Mutating an antibody Fv against bacteriophage lambda head decoration protein D

The target, protein D, had this sequence: MNEGFLGRHSLSGERAATDGHPLILQHLPLSAKGKQAALSPGTVMVRVVESGVVGYEPFLSTDADGSMVAVVDTPCDPTGANGEKSALCIVHGCAKEHMLKTGDGVALTDVQLAELAENGIFAV

The starting Fv was: VH: QVQLQQSGPELVKPGVSVKISCKASGYTFTKANMYWVKQRPGQGLEWIGWIKPRSGDTKYNEKFKGKATLTADTSSSTASMQLSSLTSEDSAVYFCARFKRPEDTYWGQGTSVTVSS VL: DIVLTQSPASLAVSLGQRATISCRASESVEYDGINNLNWYQQKPGQPPKLLIYRANFLQSGIPARFSGSGSRTDFTLTINPVEADDVATYYCQQEFKGLATFGSGTKLEIK

A model of the two together, with the target as the first chain:
Amino acid sequence: MNEGFLGRHSLSGERAATDGHPLILQHLPLSAKGKQAALSPGTVMVRVVESGVVGYEPFLSTDADGSMVAVVDTPCDPTGANGEKSALCIVHGCAKEHMLKTGDGVALTDVQLAELAENGIFAV
Amino acid sequence: QVQLQQSGPELVKPGVSVKISCKASGYTFTKANMYWVKQRPGQGLEWIGWIKPRSGDTKYNEKFKGKATLTADTSSSTASMQLSSLTSEDSAVYFCARFKRPEDTYWGQGTSVTVSS
Amino acid sequence: DIVLTQSPASLAVSLGQRATISCRASESVEYDGINNLNWYQQKPGQPPKLLIYRANFLQSGIPARFSGSGSRTDFTLTINPVEADDVATYYCQQEFKGLATFGSGTKLEIK
């Protein structure tokens, strides 16, 4: 499905989802830390639970194994007075391998790509 | 309540190896990483490396490659650091820290290693 | 590895005045608008205590007289006003792309 008013994928950010593959997209609520800066397509996300509230934030190179659960699909800017409170993420389906990265800009290792695949997110 | 209990002080001779342990409790051991930091008396802090207990994956400060070896035993919730070929430069306090993010970090009490000639 | 250069190495400040400590990184520590630079306080015989993370976010339980600023390669810790309890050594620390380093430290004294 086309996502924007300005035409198919012509906005300033490329999306992480591949074309033509089935996928499940969800708007995932951002944690307080997930709202601290813009989220670029391909950023891998972790789930956190604080005081019973589920939120999502970028996976960092130093995060523990087994925590990667989603990939940001399209650009998200949660900063500012009108900042977005959720990010549109791939939770199942195919993502562009060259766009996959940690929240601190590191490409995923083969082991990390295998972990994403176990969670239903396949790098192509 | 997160707690890290490090092994006791070590007094060792040059040229031998020593193993420092860090036993974790109060959290799921595989859901956080373990950092190691060195501090010589009156000196600054030096990052040694980290280990991810689930996979055994490690990362080292280049300065400590060949000197320090990090391991983790998930069955005992214990991270360990072995220091090899000890010299007087290795005399220091060594800290472990359970690390998820800077703002979510718990430190061990430190282990003093003294290398005497 | 990213080298962090702190200045000054020591600093003497009167009670009630401003202390300013700088940290320069040999490479940018910024990604997606996040500056991966932290500030720690350490008193003798204690492990380090986090003051500021991601350059300018105040850690829970730290007084608002501590603040951080800067971006990319140049960062500043400001203590204003300085109180007697602030006598300690201060370290900047980067934690970026799976690596970490500490600055050389700045000792703060009351004059």
């Amino acid at each position: 499905m086309n996502e924007g008013f300005l035409g198919r994928h012509s906005l300033s950010g490329e999306r992480a989802a591949t074309d033509g593959h089935p996928l499940i997209l969800q708007h995932l609520p951002l944690s307080a830390k997930g709202k601290q800066a813009a989220l670029s397509p391909g950023t891998v996300m972790v789930r956190v639970v604080e005081s019973g509230v589920v939120g999502y934030e970028p996976f960092l190179s130093t995060d523990a194994d087994g925590s990667m659960v989603a990939v940001v699909d399209t650009p998200c800017d949660p900063t500012g007075a009108n900042g977005e409170k959720s990010a549109l993420c791939i939770v199942h389906g195919c993502a562009k391998e060259h766009m996959l990265k940690t929240g601190d800009g590191v490409a995923l290792t083969d082991v990390q790509l295998a972990e994403l695949a176990e969670n239903g997110i396949f790098a192509v | 309540q997160v707690q890290l209990q490090q092994s006791g002080p070590e007094l060792v001779k040059p040229g031998v190896s020593v193993k420092i342990s860090c036993k974790a409790s109060g959290y799921t051991f595989t859901k956080a990483n373990m950092y190691w930091v060195k501090q010589r008396p009156g000196q600054g802090l030096e990052w040694i490396g980290w280990i991810k207990p689930r996979s055994g994956d490690t990362k080292y400060n280049e300065k400590f490659k060949g000197k320090a070896t990090l391991t983790a035993d998930t069955s005992s919730s214990t991270a360990s650091m072995q220091l090899s070929s000890l010299t007087s430069e290795d005399s220091a306090v060594y800290f472990c820290a359970r690390f998820k993010r800077p703002e979510d970090t718990y430190w061990g009490q430190g282990t003093s290693v003294t290398v005497s000639s | 590895d990213i080298v962090l250069t702190q200045s000054p190495a020591s600093l003497a400040v009167s009670l009630g005045q401003r202390a300013t400590i700088s940290c320069r990184a040999s490479e940018s520590v910024e990604y997606d608008g996040i500056n991966n630079l932290n500030w720690y306080q350490q008193k003798p015989g204690q492990p380090p205590k986090l003051l500021i993370y991601r350059a300018n976010f105040l850690q829970s339980g730290i007084p608002a007289r501590f603040s951080g600023s800067g971006s990319r390669t140049d960062f500043t810790l400001t203590i204003n006003p300085v109180e007697a309890d602030d006598v300690a050594t201060y370290y900047c620390q980067q934690e970026f792309k799976g690596l970490a380093t500490f600055g050389s430290g700045t000792k703060l004294e009351i004059k």

The site centred on the target's S61–D65 and K101–V106 loops and the region around K33 and Q36. VH gripped the first loop, VL lay against the second, and both reached toward K33 or Q36. Numbering is sequential along each chain; antibody residues carry VH or VL, and unprefixed residues are the target's. All structures and binding effects here are model predictions, not experimental findings. Each mutant was built on and compared with the parent sequence, meaning the best design so far.

The first mutant combined VH K100R, VL G33D and VL G98T. VH K100 had grazed T62 and D63, VL G33 lay near A37, and VL G98 skirted S61, T62 and D104. Predicted interaction was strongly disfavoured, and the parent sequence stayed. The arginine formed a salt bridge with E57, while the other replacements remained peripheral. These contacts did not explain the loss, though replacing flexible glycines can strain a loop.

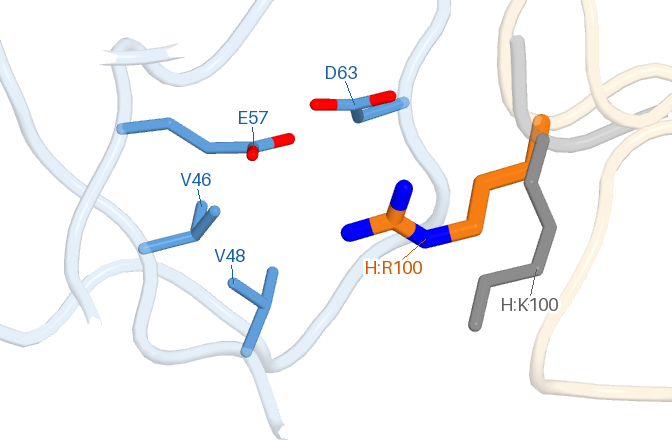
VH K100R near target E57 and D63, with the old side chain gray, the new one orange and target residues blue. Throughout, dashed lines are the polar contacts of just the one model drawn; only those that persist from model to model count as bonds in the text.

VL N36S changed a CDR-L1 residue with no steady target contact. The mutant was predicted to outperform the parent sequence and replaced it. Serine made no steady contact either, but VH N33 now packed on A64, VH K100 formed a backbone hydrogen bond with A64, and VH K52 paired with D65. Hydrogen bonds from VH S55 to D65 and VH R101 to P58 disappeared. The benefit was probably indirect, through a slight reseating of the Fv.

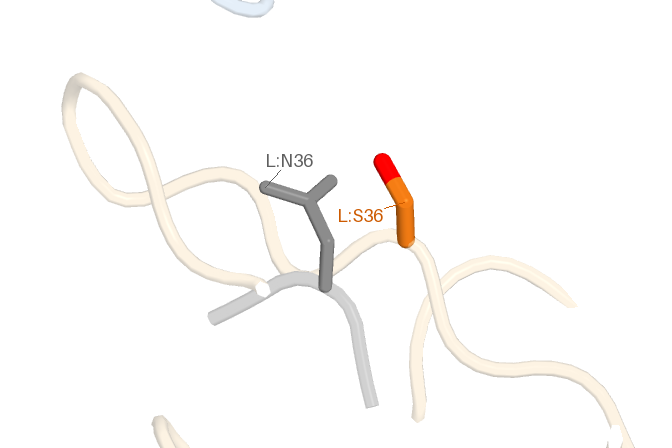
VL N36S, with no target residue close enough to draw.

Next came VL D32Q with VL G98L. The aspartate had hydrogen-bonded to S40 and formed a salt bridge with K101; the glycine's backbone had bonded to S61. In a word, the prediction was better, and both were kept. Glutamine retained the S40 bond without the salt bridge, while leucine kept the backbone bond and packed on S61 and V106. Added nonpolar packing may have outweighed the lost charge pair, though neither mutation was tested alone.

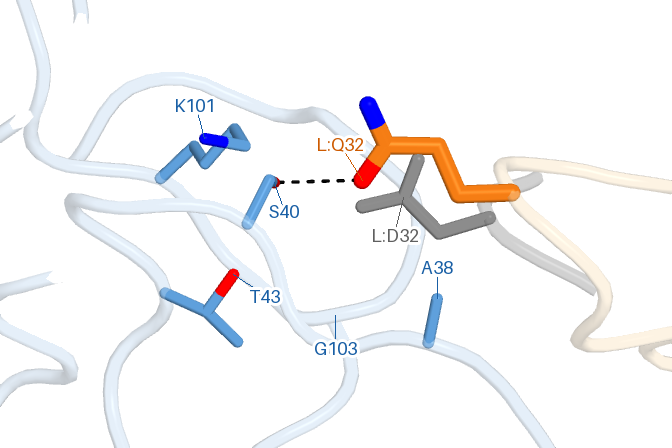
VL D32Q beside target A38, S40 and K101.

VH E103Y was combined with VL S36N and VL E95A. VH E103 had paired with K33 while sitting near the like-charged E57; VL S36 and VL E95 had brushed D104, the latter also T62. This mutant plausibly bound far worse, according to the model, and was dropped. No reliable pose emerged. Losing the K33 salt bridge and undoing the helpful serine were both possible causes.

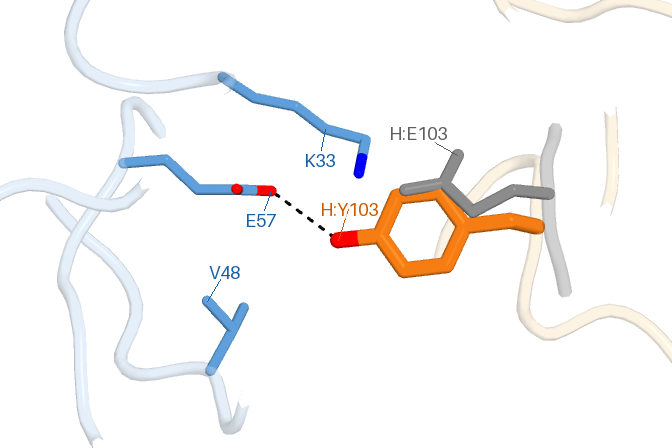
VH E103Y near target K33 and E57.

Another mutant carried VH F99Q, VH K100I and VL V29I. In CDR-H3, VH F99 had packed on T62, and VH K100 had packed and backbone-bonded against A64. VL V29 had no steady contact. The model expected binding to rise, and this became the parent sequence. Glutamine only grazed T62 and A64, isoleucine kept the backbone bond, and VL I29 stayed off the target. Elsewhere, VH K52 bonded to the backbone of D63 and VL R54 to that of K33, suggesting that the mutations together improved loop placement.

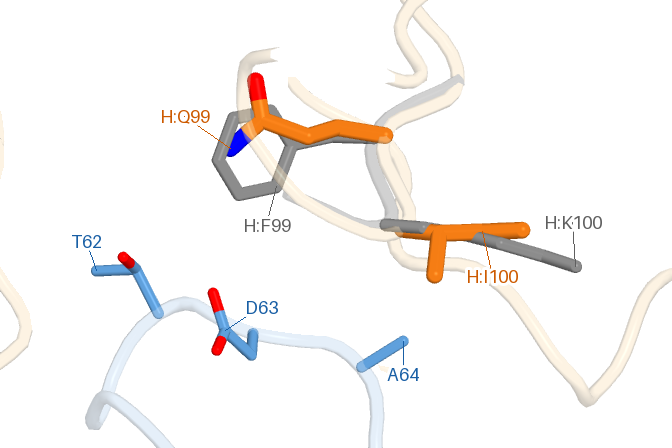
VH K100I and VH F99Q beside target T62, D63 and A64.

VH I100V shortened the residue whose backbone bonded to A64. Binding was expected to stay about level with the parent sequence, which was retained. Valine kept the bond, so isoleucine's extra carbon apparently contributed little.

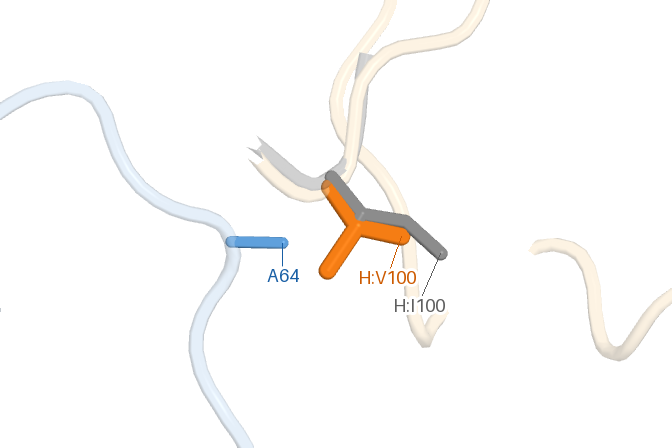
VH I100V beside target A64.

VH I100V was then paired with VH P102A, replacing a proline that lightly touched D63. Predicted interaction was essentially unaffected, and neither was adopted. The A64 bond survived and alanine brushed D63 likewise, suggesting that the loop did not depend on proline's rigidity.

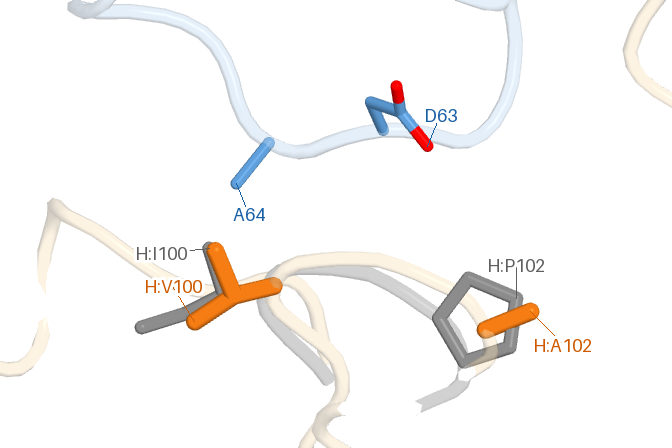
VH I100V and VH P102A near target D63 and A64.

VH N33H, VH W50Y and VL N56R came together. VH N33 had hydrogen-bonded to the backbone of T62 and D63 and packed on A64, VH W50 had grazed T62, and VL N56 had bonded to Q36. The mutant was predicted to fall far short of the parent sequence and was discarded. Histidine kept only the packing, tyrosine lost touch, arginine merely brushed Q36, and VH K52 lost its D63 bond. The larger histidine and arginine probably could not reproduce the short amides' hydrogen-bond geometry.

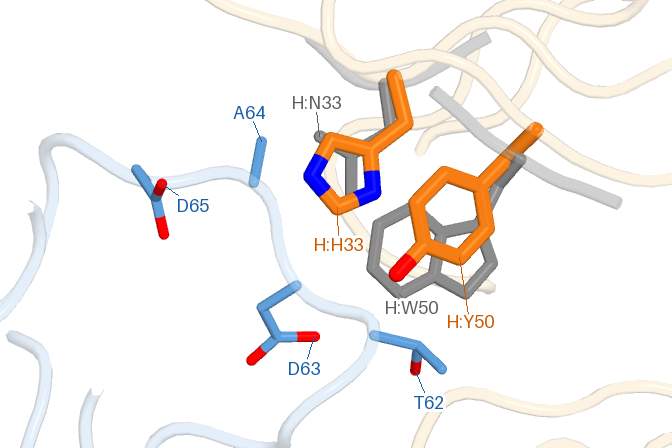
VH N33H and VH W50Y beside the target's T62–D65 stretch.

VH S55N altered a CDR-H2 serine that packed on V111. The predicted verdict was neutral, so the parent sequence stood. Asparagine only grazed V111, and VH K52 traded its D63 bond for packing on D65. This edge of the interface seemed tolerant of small rearrangements.

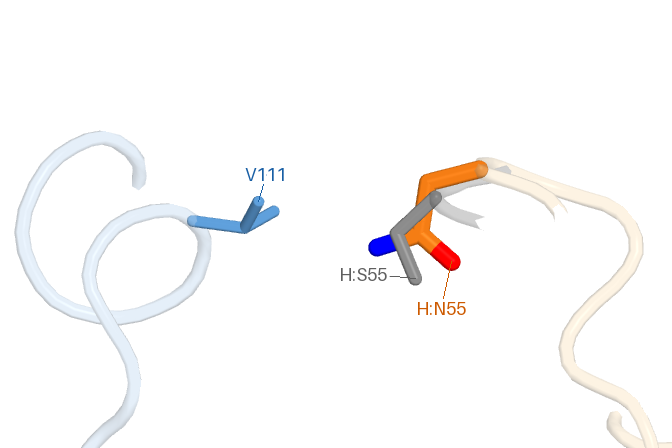
VH S55N beside target V111.

VH N33D was paired with VL Y53R. The asparagine had held the T62–D63 backbone, and the framework tyrosine had packed on K33. The model suggested much weaker binding, and the pair was rejected. It yielded no dependable pose. Aspartate cannot donate side-chain hydrogen bonds and would sit near acidic D63 and D65, while arginine would face the positive K33; either mismatch could have been responsible.

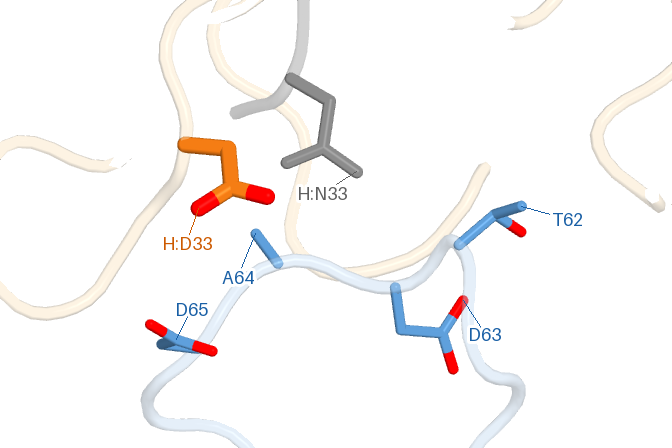
VH N33D near target T62, D63, A64 and D65.

VH N33Y changed that same backbone-bonding asparagine, alongside VH Q99T, whose glutamine had skimmed T62 and A64. The model expected binding to fall steeply, and the parent sequence remained. Tyrosine packed along T62–A64 and bonded to T62, but both it and VH K52 lacked the D63 bond. Threonine only brushed A64. Every VH N33 replacement had now fared poorly, suggesting a need for a compact amide, although each had companion mutations.

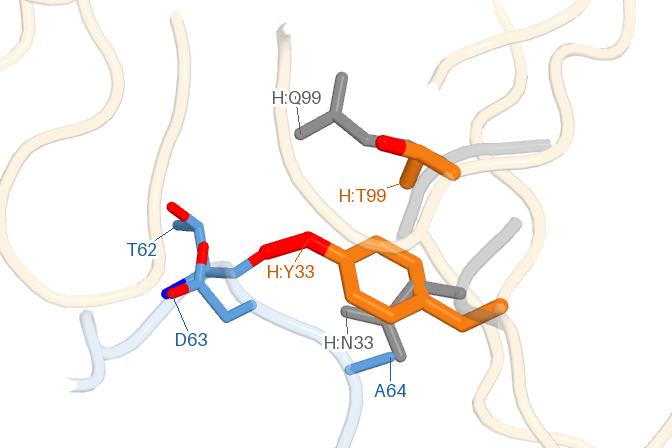
VH N33Y and VH Q99T beside target T62, D63 and A64.

VH R54Q replaced an arginine in glancing contact with E115. Expected binding stayed roughly level, and the mutation was not kept. Glutamine made no steady contact, while VH K52 gained packing on D65. The arginine's charge apparently mattered little this far out.

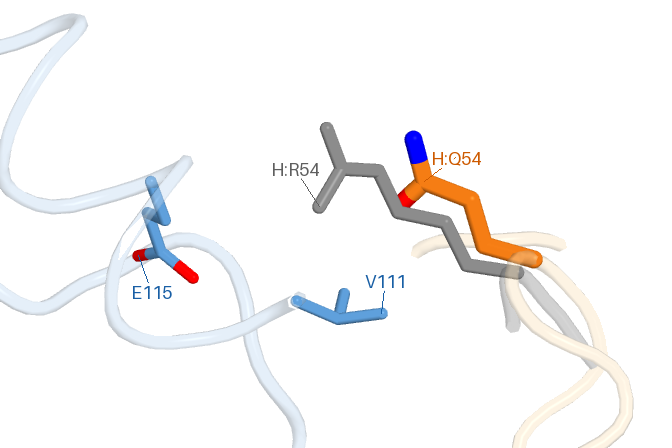
VH R54Q near target V111 and E115.

VH K52H was combined with VL R54N and VL L98T. The lysine had bonded to the D63 backbone and paired with D65, the arginine had packed on K33 and bonded to its backbone, and the leucine had packed on S61 and V106. Predicted interaction was disfavoured, leaving the parent sequence in place. Histidine hydrogen-bonded to D65, asparagine still bonded to and packed on K33, and threonine kept only the S61 backbone bond. New bonds from VL E95 to T62 and VL K97 to S61 apparently did not repay the lost salt bridge and packing.

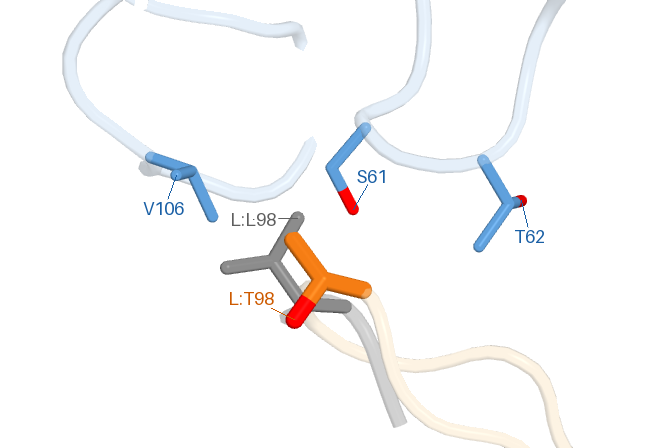
VL L98T beside target S61, T62 and V106.

VH R101E came with VL I34P. The arginine had packed on D63 while lying near the like-charged K33, and the isoleucine had nestled against A37, P58, L60 and G103. The mutant was predicted to underperform the parent sequence badly and was set aside. No trustworthy pose was found. Glutamate might have suited K33 but would also face E57 and D63, and proline may have distorted CDR-L1 and given up hydrophobic packing.

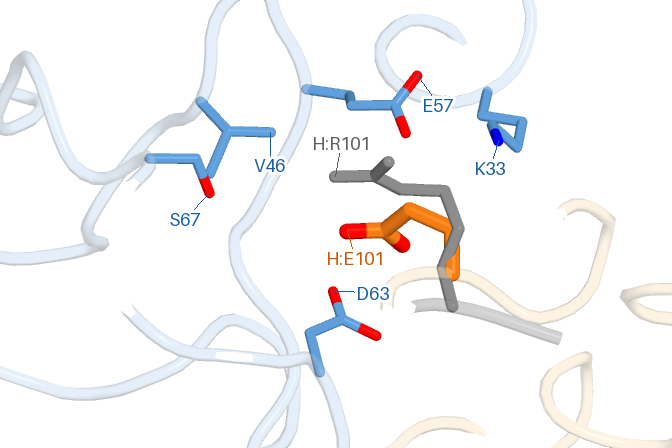
VH R101E, laid onto the parent sequence's pose, near target K33, E57 and D63.

The best design carried VH F99Q and K100I with VL V29I, D32Q, N36S and G98L. It was predicted to bind far better than the start, with a confidently modelled interface.

Its sequence was: VH: QVQLQQSGPELVKPGVSVKISCKASGYTFTKANMYWVKQRPGQGLEWIGWIKPRSGDTKYNEKFKGKATLTADTSSSTASMQLSSLTSEDSAVYFCARQIRPEDTYWGQGTSVTVSS VL: DIVLTQSPASLAVSLGQRATISCRASESIEYQGINSLNWYQQKPGQPPKLLIYRANFLQSGIPARFSGSGSRTDFTLTINPVEADDVATYYCQQEFKLLATFGSGTKLEIK

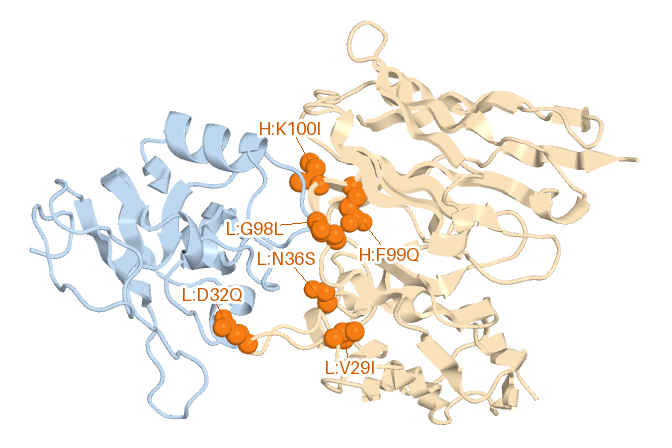
The whole final complex, target pale blue and binder pale orange, with side chains that differ from the start as orange spheres.

Overall, the predictions favoured hydrogen bonds to the target's exposed S61–A64 backbone, supplied by a compact amide at VH N33, a lysine at VH K52 that also paired with D65, and the main chains of VH I100 and VL L98. Valine served equally at VH 100. They favoured hydrophobic side chains at VL I34 and VL L98, and a small serine at VL 36. Around K33 and Q36, the preferred design used acidic VH E103, aromatic VL Y53 and VL F57, and hydrogen bonds from VL R54 and VL N56. VL Q32 held A38 and S40, while VL Y31, VL F96 and VL K97 covered the K101–V106 loop. VH positions 54, 55 and 102 tolerated the substitutions tried.

The predictions argued against bulky or acidic residues at VH 33, reversing the charge of VH R101, removing that of VH E103, adding positive charge beside K33, and putting proline at VL 34. Those warnings all came from combined mutations, so each remains an inference.